# Nanobody designs against a bacterial anti-sigma factor antagonist

Target, a bacterial anti-sigma factor antagonist: MTVDIAARGPATVAALSGEVDLECSPAVRRALLDALRDGRPVIVDLSLVSYIDSSGIASLVEAYQAARKQGTALMLAAVSPAALRVMQLARLDRVFNIRPTVDDALAVLAQ

Starting nanobody, numbered sequentially along the chain: EVQLVESGGGVVQPGGSLRLSCVASRIGSRIRLAAWYRQTPGNQRDWLATINLDGNANYADSVKGRFTVSRDNAKNTVYLQMNSLRPEDTALYYCRDLIRLYWGQGTLVTVSS

The two are predicted to dock like this:
Amino acid sequence: MTVDIAARGPATVAALSGEVDLECSPAVRRALLDALRDGRPVIVDLSLVSYIDSSGIASLVEAYQAARKQGTALMLAAVSPAALRVMQLARLDRVFNIRPTVDDALAVLAQ
Amino acid sequence: EVQLVESGGGVVQPGGSLRLSCVASRIGSRIRLAAWYRQTPGNQRDWLATINLDGNANYADSVKGRFTVSRDNAKNTVYLQMNSLRPEDTALYYCRDLIRLYWGQGTLVTVSS
């Protein structure tokens, strides 16, 4: 599991790769919290995430809550159908601002 | 209903300074994540700076060191201090709420001798 952080204009894109599980969730949490300190909205790109469990989802919820506390936006992009169904059952799909792709999320900030 | 209102634009000579203000129209509707953009004719709006509720700011390379974004949360107001202005800074300047995705109406800055 890796996290790639890059600035893209008004936003920071945090691209996650691989499995986001109990073992990796603390690192994901730290990376996302660090990305938020920049003060730019953060787009979490999930397109390369092969697996995510409740620990991984909890890390995303924590990042979302930190963003709200700081007055920073957080969006999710490219959530798999399987991950989206888990979020829907937990009623988290309406908590997150979810976009189909990173480019769609960036367009929200440009338009 | 919340609207963003920019002010402080005008005509200034090269090397001069201006401070732009952006205020939300309704008290109690706090601007959380604010950004400044500018637009020249025929071009898309360019992002300049972002400031979050905690006062953390980030800047486009084109204005870093010359422009400073700040906020006064008691007045629900965001500012853009523009120093060392150049003719290429001539543009329509917009404030934007990046949480609610509101645009302001814009304020014109003209830098000319």

All structures here were computed, so every effect on binding is a prediction rather than a measurement.

## Design 1: R96M

R96M made the nanobody far less likely to bind, by the model. In the starting reference, R96 of CDR3 hydrogen-bonded to the backbone of target V108, L109 and Q111, at the end of the C-terminal helix. Methionine cannot donate such bonds, which may explain why no reliable pose emerged.

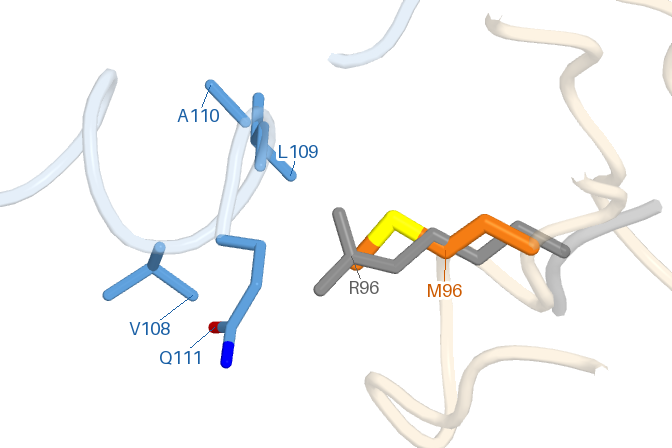
R96M near target V108, L109 and Q111, with the old side chain gray, the new one orange and target residues blue. Throughout, dashed lines are the polar contacts of just the one model drawn; the text follows the consensus of the predictions, so the two can differ.

## Design 2: L33N, D54E, N58I

With L33N, D54E and N58I, predicted binding became much less likely, and the pose was uncertain. In the reference, CDR1's L33 lay against target P41, T72 and A73, while in CDR2, D54 touched target Q70 and N58 hydrogen-bonded to target D38 and R40. Making position 33 polar may have hurt, but no substitution was isolated.

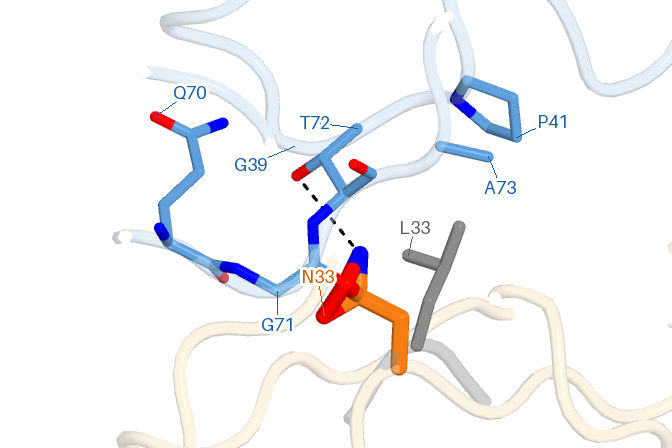
L33N near target P41, T72 and A73.

## Design 3: L33F, L53I, N58D

L33F, L53I and N58D together sharply lowered the modelled chance of binding, leaving no dependable pose. Phenylalanine added bulk beside target P41, and aspartate brought negative charge near target D38. Isoleucine branched close to the backbone that had bonded to target Q70. Any of these could have contributed.

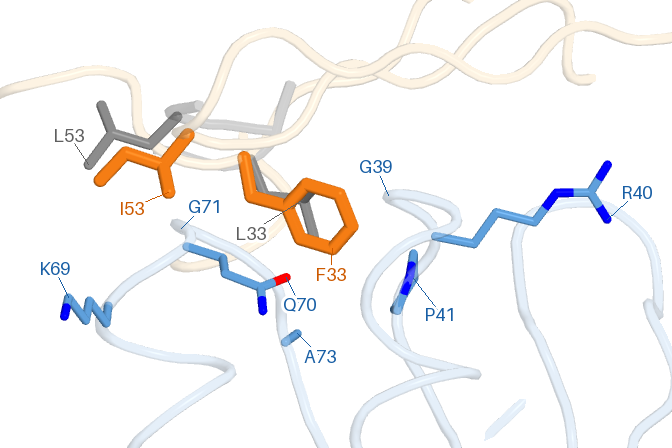
L33F and L53I overlaid on the reference pose, near target P41, Q70 and G71.

## Design 4: G28D, D54E, N58G

The design carrying G28D, D54E and N58G was more likely to bind, by the model, and became the reference. Position 28 in CDR1 made no lasting contact before or after, and E54 touched target Q70 as aspartate had. G58 gave up the hydrogen bonds to target D38 and R40, and binder N52 lost its bond to target T72. The contacts did not explain the gain.

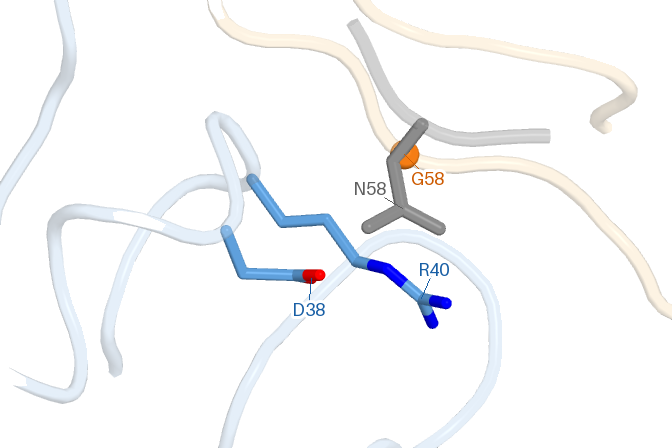
N58G beside target D38 and R40.

## Design 5: R96S, L98M, I99Y

Three CDR3 substitutions, R96S, L98M and I99Y, left the binder far less likely to bind in the model. M98 reached target L109 as well as P41, and Y99 reached target T72 as well as A73. S96, however, lost arginine's bonds to the target backbone, a loss that probably outweighed the extra packing.

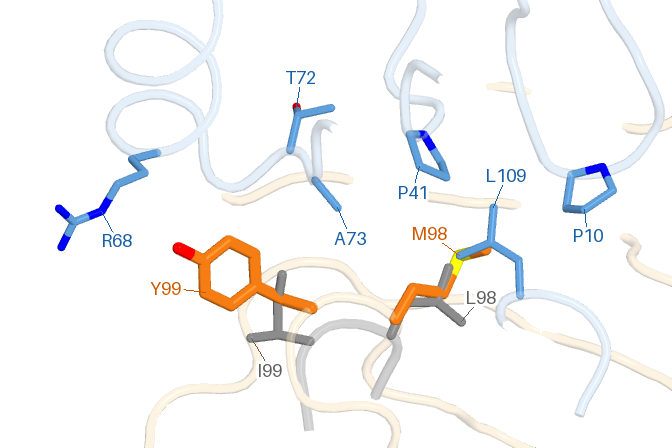
L98M and I99Y among target P41, T72, A73 and L109.

## Design 6: L53G

L53G raised the predicted likelihood of binding and was carried forward. L53 had made a backbone-to-backbone hydrogen bond with target Q70, and G53 bonded this way to both Q70 and G71. Glycine's small size and flexibility probably let CDR2 fit the end of this helix more closely. Framework Y37 also gained contact with target A110, while binder R32 lost its bond to the backbone of target R68.

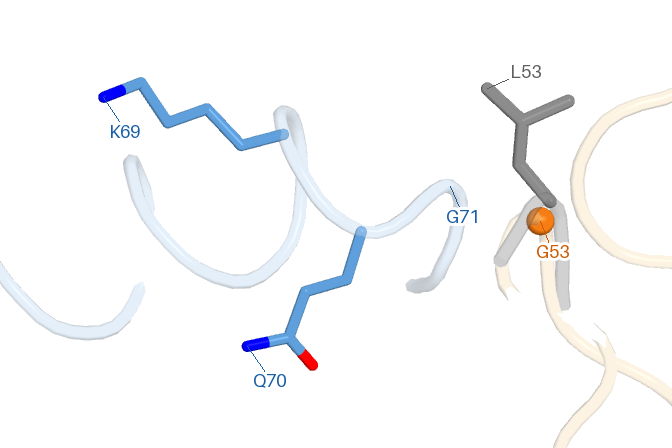
L53G beside target K69, Q70 and G71.

## Design 7: L98Y

The model rated L98Y less likely to bind. L98 had only grazed target P41, whereas tyrosine packed against both P41 and L109. But three other contacts disappeared: binder Y37, I99 and L101 with target A110, A73 and V108, respectively. The larger ring may have displaced its neighbours.

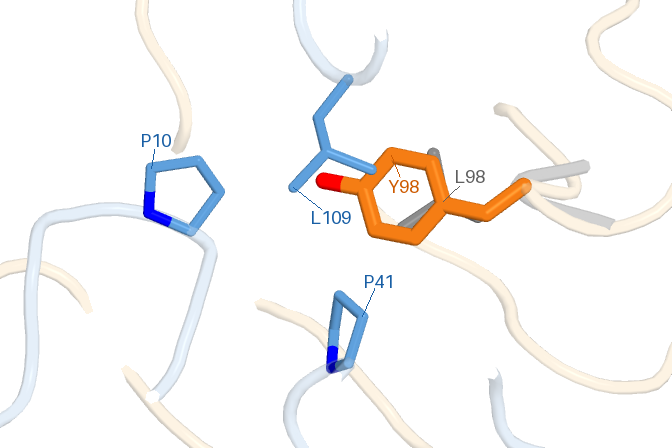
L98Y near target P10, P41 and L109.

## Design 8: N56D, R96S

Combining N56D with R96S made binding much less likely, by the model. In CDR2, D56 formed a salt bridge with target R37, which asparagine had hardly reached. S96 again lost the hydrogen bonds to the target's C-terminus, and several packing contacts went too. The new charge pair apparently could not replace that anchor.

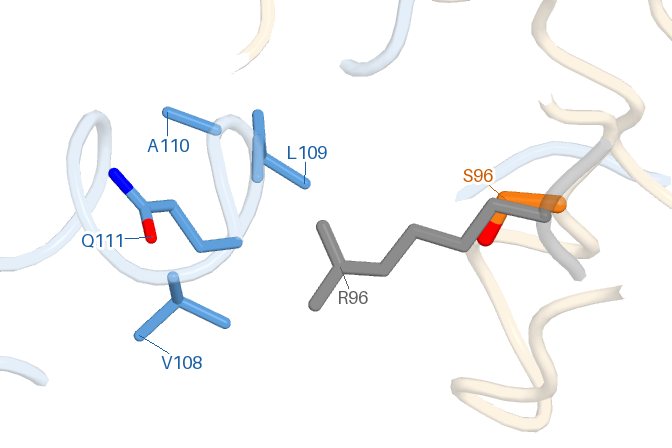
R96S near target V108, L109 and Q111.

## Design 9: A57L

A57L left the predicted chance of binding about the same, and the reference stood. Both alanine and leucine at this CDR2 position only skimmed target D38 and G39, so the added bulk found little to pack against. Binder N56 gained contact with target R37, while binder Y37 lost target A110.

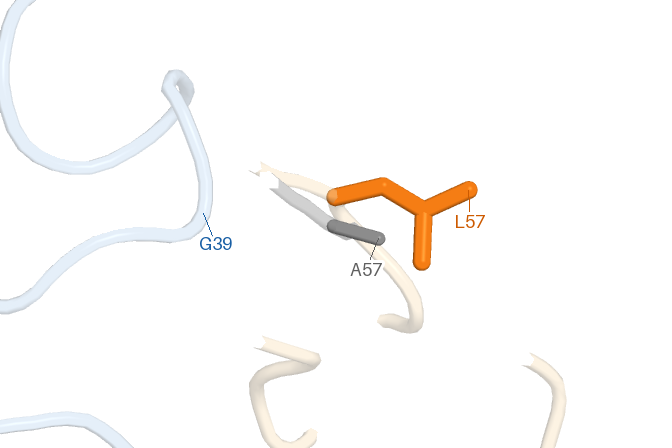
A57L beside target G39.

## Design 10: N52G

After N52G, the nanobody was modelled as less likely to bind. N52 had rested against target G39, but glycine only brushed G39 and the Q70–T72 stretch. Unlike position 53, this site seemed to need a side chain to span the gap to the target.

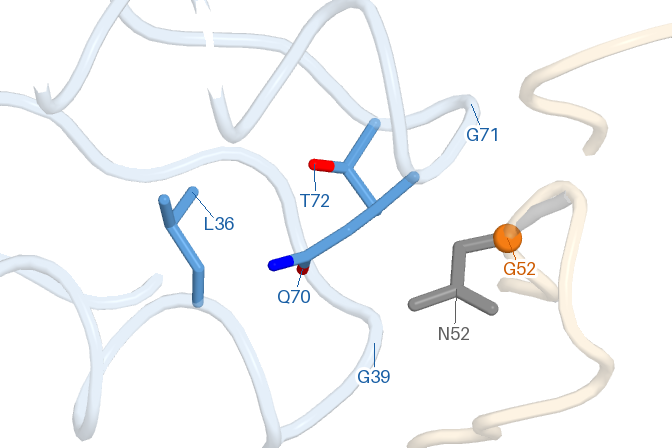
N52G near target G39, Q70, G71 and T72.

## Design 11: L33S, R96L

Binding was predicted to be far less likely with L33S and R96L. Serine lost leucine's packing against target P41 and T72. L96 made only faint contact with target L109, in place of arginine's backbone bonds. Both ends of the site were disturbed, so the cost could not be divided between them.

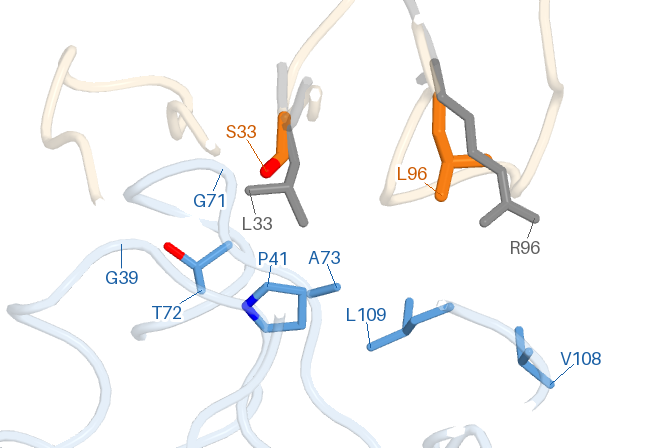
L33S and R96L near target P41, T72, V108 and L109.

## Design 12: R32Q, N52D

R32Q with N52D was more likely to bind, by the model, and became the new reference. Q32 in CDR1 kept arginine's contact with target G71, while D52 traded packing on target G39 for a hydrogen bond to Q70. Binder L33 gained a backbone bond to target G71, and binder N56 and L98 gained contact with target R37 and L109, though binder Y37 lost target A110. A better fit around Q70 and G71 may explain the gain, which belonged to the pair.

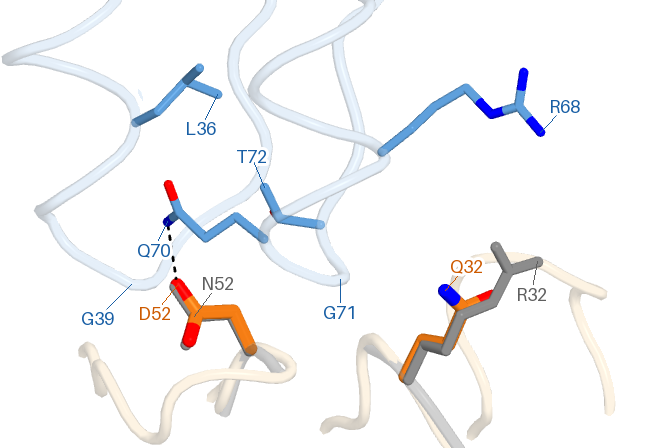
R32Q and N52D near target G39, Q70 and G71.

## Design 13: G58T, Y59M

G58T and Y59M reduced the computed likelihood of binding. Unlike glycine, T58 hydrogen-bonded to the backbone of target D38 and packed against R40. Meanwhile, M59 lost the bond that Y59's backbone had made to target R40, and binder N56 lost target R37. The loop may have shifted unfavorably, through either substitution.

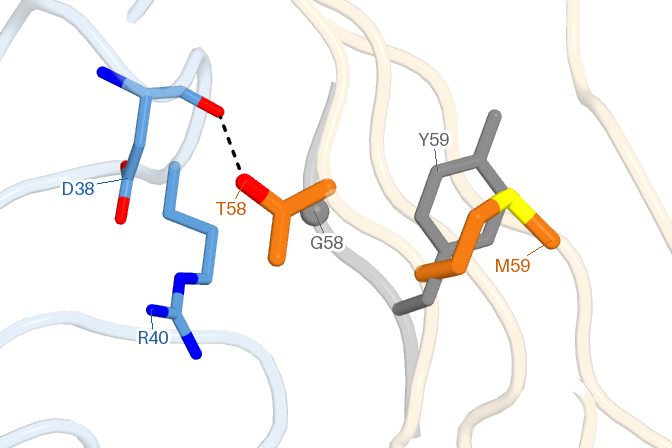
G58T and Y59M beside target D38 and R40.

## Design 14: L33T, Y59N, R96H

The model found L33T, Y59N and R96H together much less likely to bind. T33 kept leucine's contacts and added hydrogen bonds to target G71 and T72, while N59 lost the bond to target R40. H96 bonded to the backbone of target L109 and Q111, but no longer V108. Binder Y37 and G53 also lost bonds to target L109 and G71. Histidine, shorter and mostly neutral, may have been a poor stand-in for arginine, though it was not tested alone.

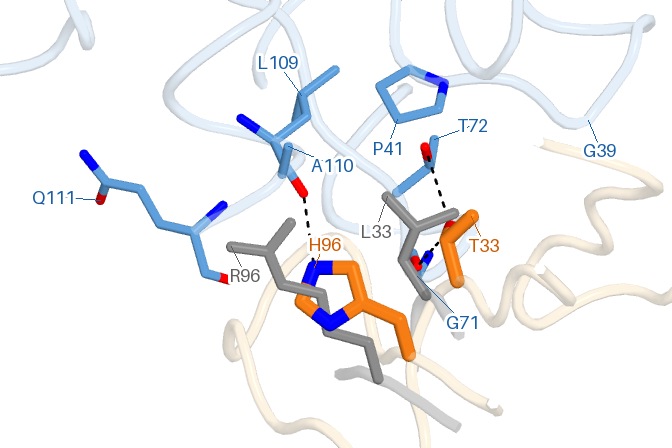
L33T and R96H near target G71, T72, L109 and Q111.

## Design 15: R96Y

R96Y alone caused a large drop in the predicted likelihood of binding, and no trustworthy pose was found. Arginine had bonded to the backbone of target V108 and L109. Its positive charge and multiple donors suit the exposed carbonyls at a helix end, and tyrosine's single hydroxyl probably could not match them.

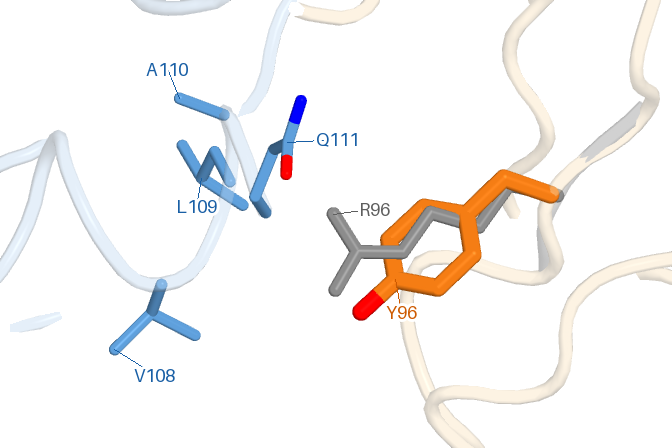
R96Y overlaid on the reference pose, near target V108, L109 and Q111.

## Design 16: L33V, G53I, G58A

With L33V, G53I and G58A, the design was far less likely to bind, by the model, and could not be placed with confidence. Valine shortened the side chain facing target P41 and T72, and alanine added a methyl near target D38 and R40. Isoleucine replaced the glycine bonded to target Q70 and G71. Crowding there would fit the earlier L53G result, but was not isolated.

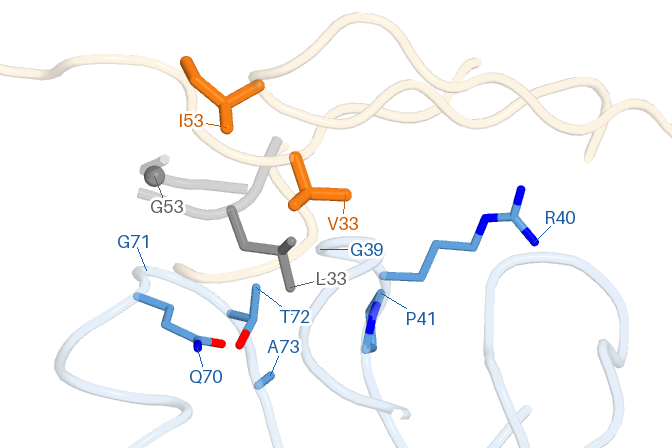
L33V and G53I near target P41, Q70, G71 and T72.

## Design 17: L101G

L101G made predicted binding much less likely, with no well-defined pose. L101 in CDR3 had packed against target V108. Glycine removed that hydrophobic contact and may also have loosened the loop.

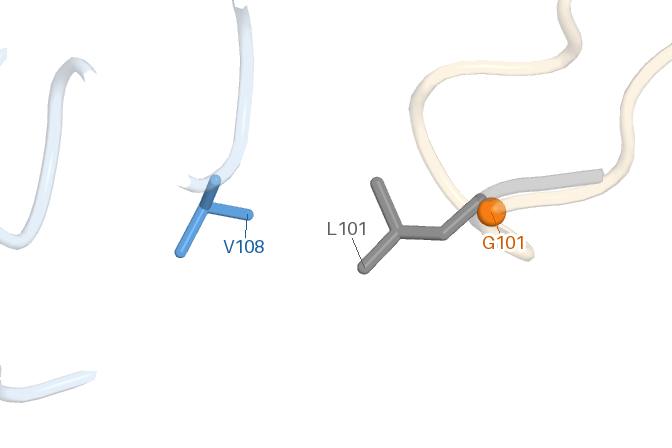
L101G overlaid on the reference pose, beside target V108.

## Design 18: D52M, A57V

For D52M with A57V, the modelled chance of binding fell steeply and the pose was unresolved. Methionine could not be expected to keep D52's hydrogen bond to target Q70. Position 57 had barely reached target D38 and G39 and had tolerated leucine, making D52M the likelier cause, although valine was never tried alone.

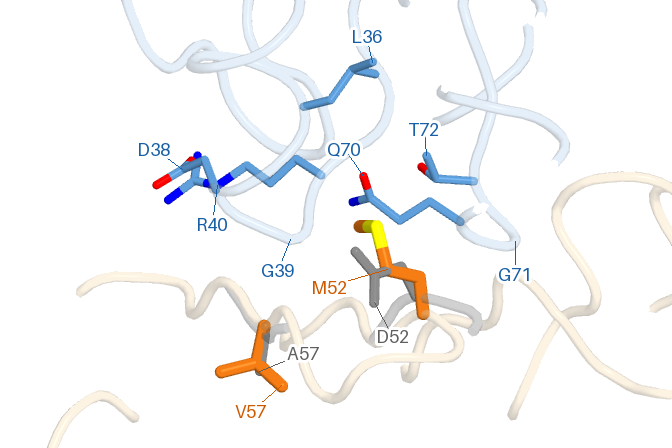
D52M and A57V overlaid on the reference pose, near target D38, G39 and Q70.

## The final design

Design 12 was the best overall, carrying G28D, R32Q, N52D, L53G, D54E and N58G. By the model, it was far more likely to bind than the start, and its interface was predicted with confidence.

Final sequence: EVQLVESGGGVVQPGGSLRLSCVASRIDSRIQLAAWYRQTPGNQRDWLATIDGEGNAGYADSVKGRFTVSRDNAKNTVYLQMNSLRPEDTALYYCRDLIRLYWGQGTLVTVSS

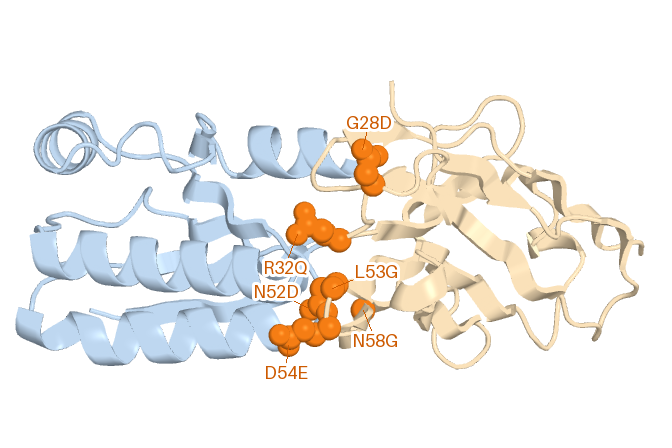
The final complex, with the target pale blue, the binder pale orange and side chains that differ from the start as orange spheres.

## What this target wants from a binder

At the target's C-terminal helix, the predictions favored binder R96 bonding to the exposed backbone and hydrophobic L101 against V108. Every design that replaced either fared far worse. Framework Y37 added a bond to the backbone of target L109.

Around target Q70 and G71, they favored glycine at binder position 53, presumably for a close backbone fit, and a short polar side chain at 52. Leucine at 33 covered target P41 and T72, though its replacements were tested only in combinations. Binder L98 and I99 supplied aliphatic packing against target P41, L109 and A73. Near target R40, the best design kept G58 and Y59, while position 57 tolerated leucine.

The predictions argued against removing the side chain at binder position 52 or 101, placing tyrosine at 98, or giving up R96 in exchange for new contacts elsewhere.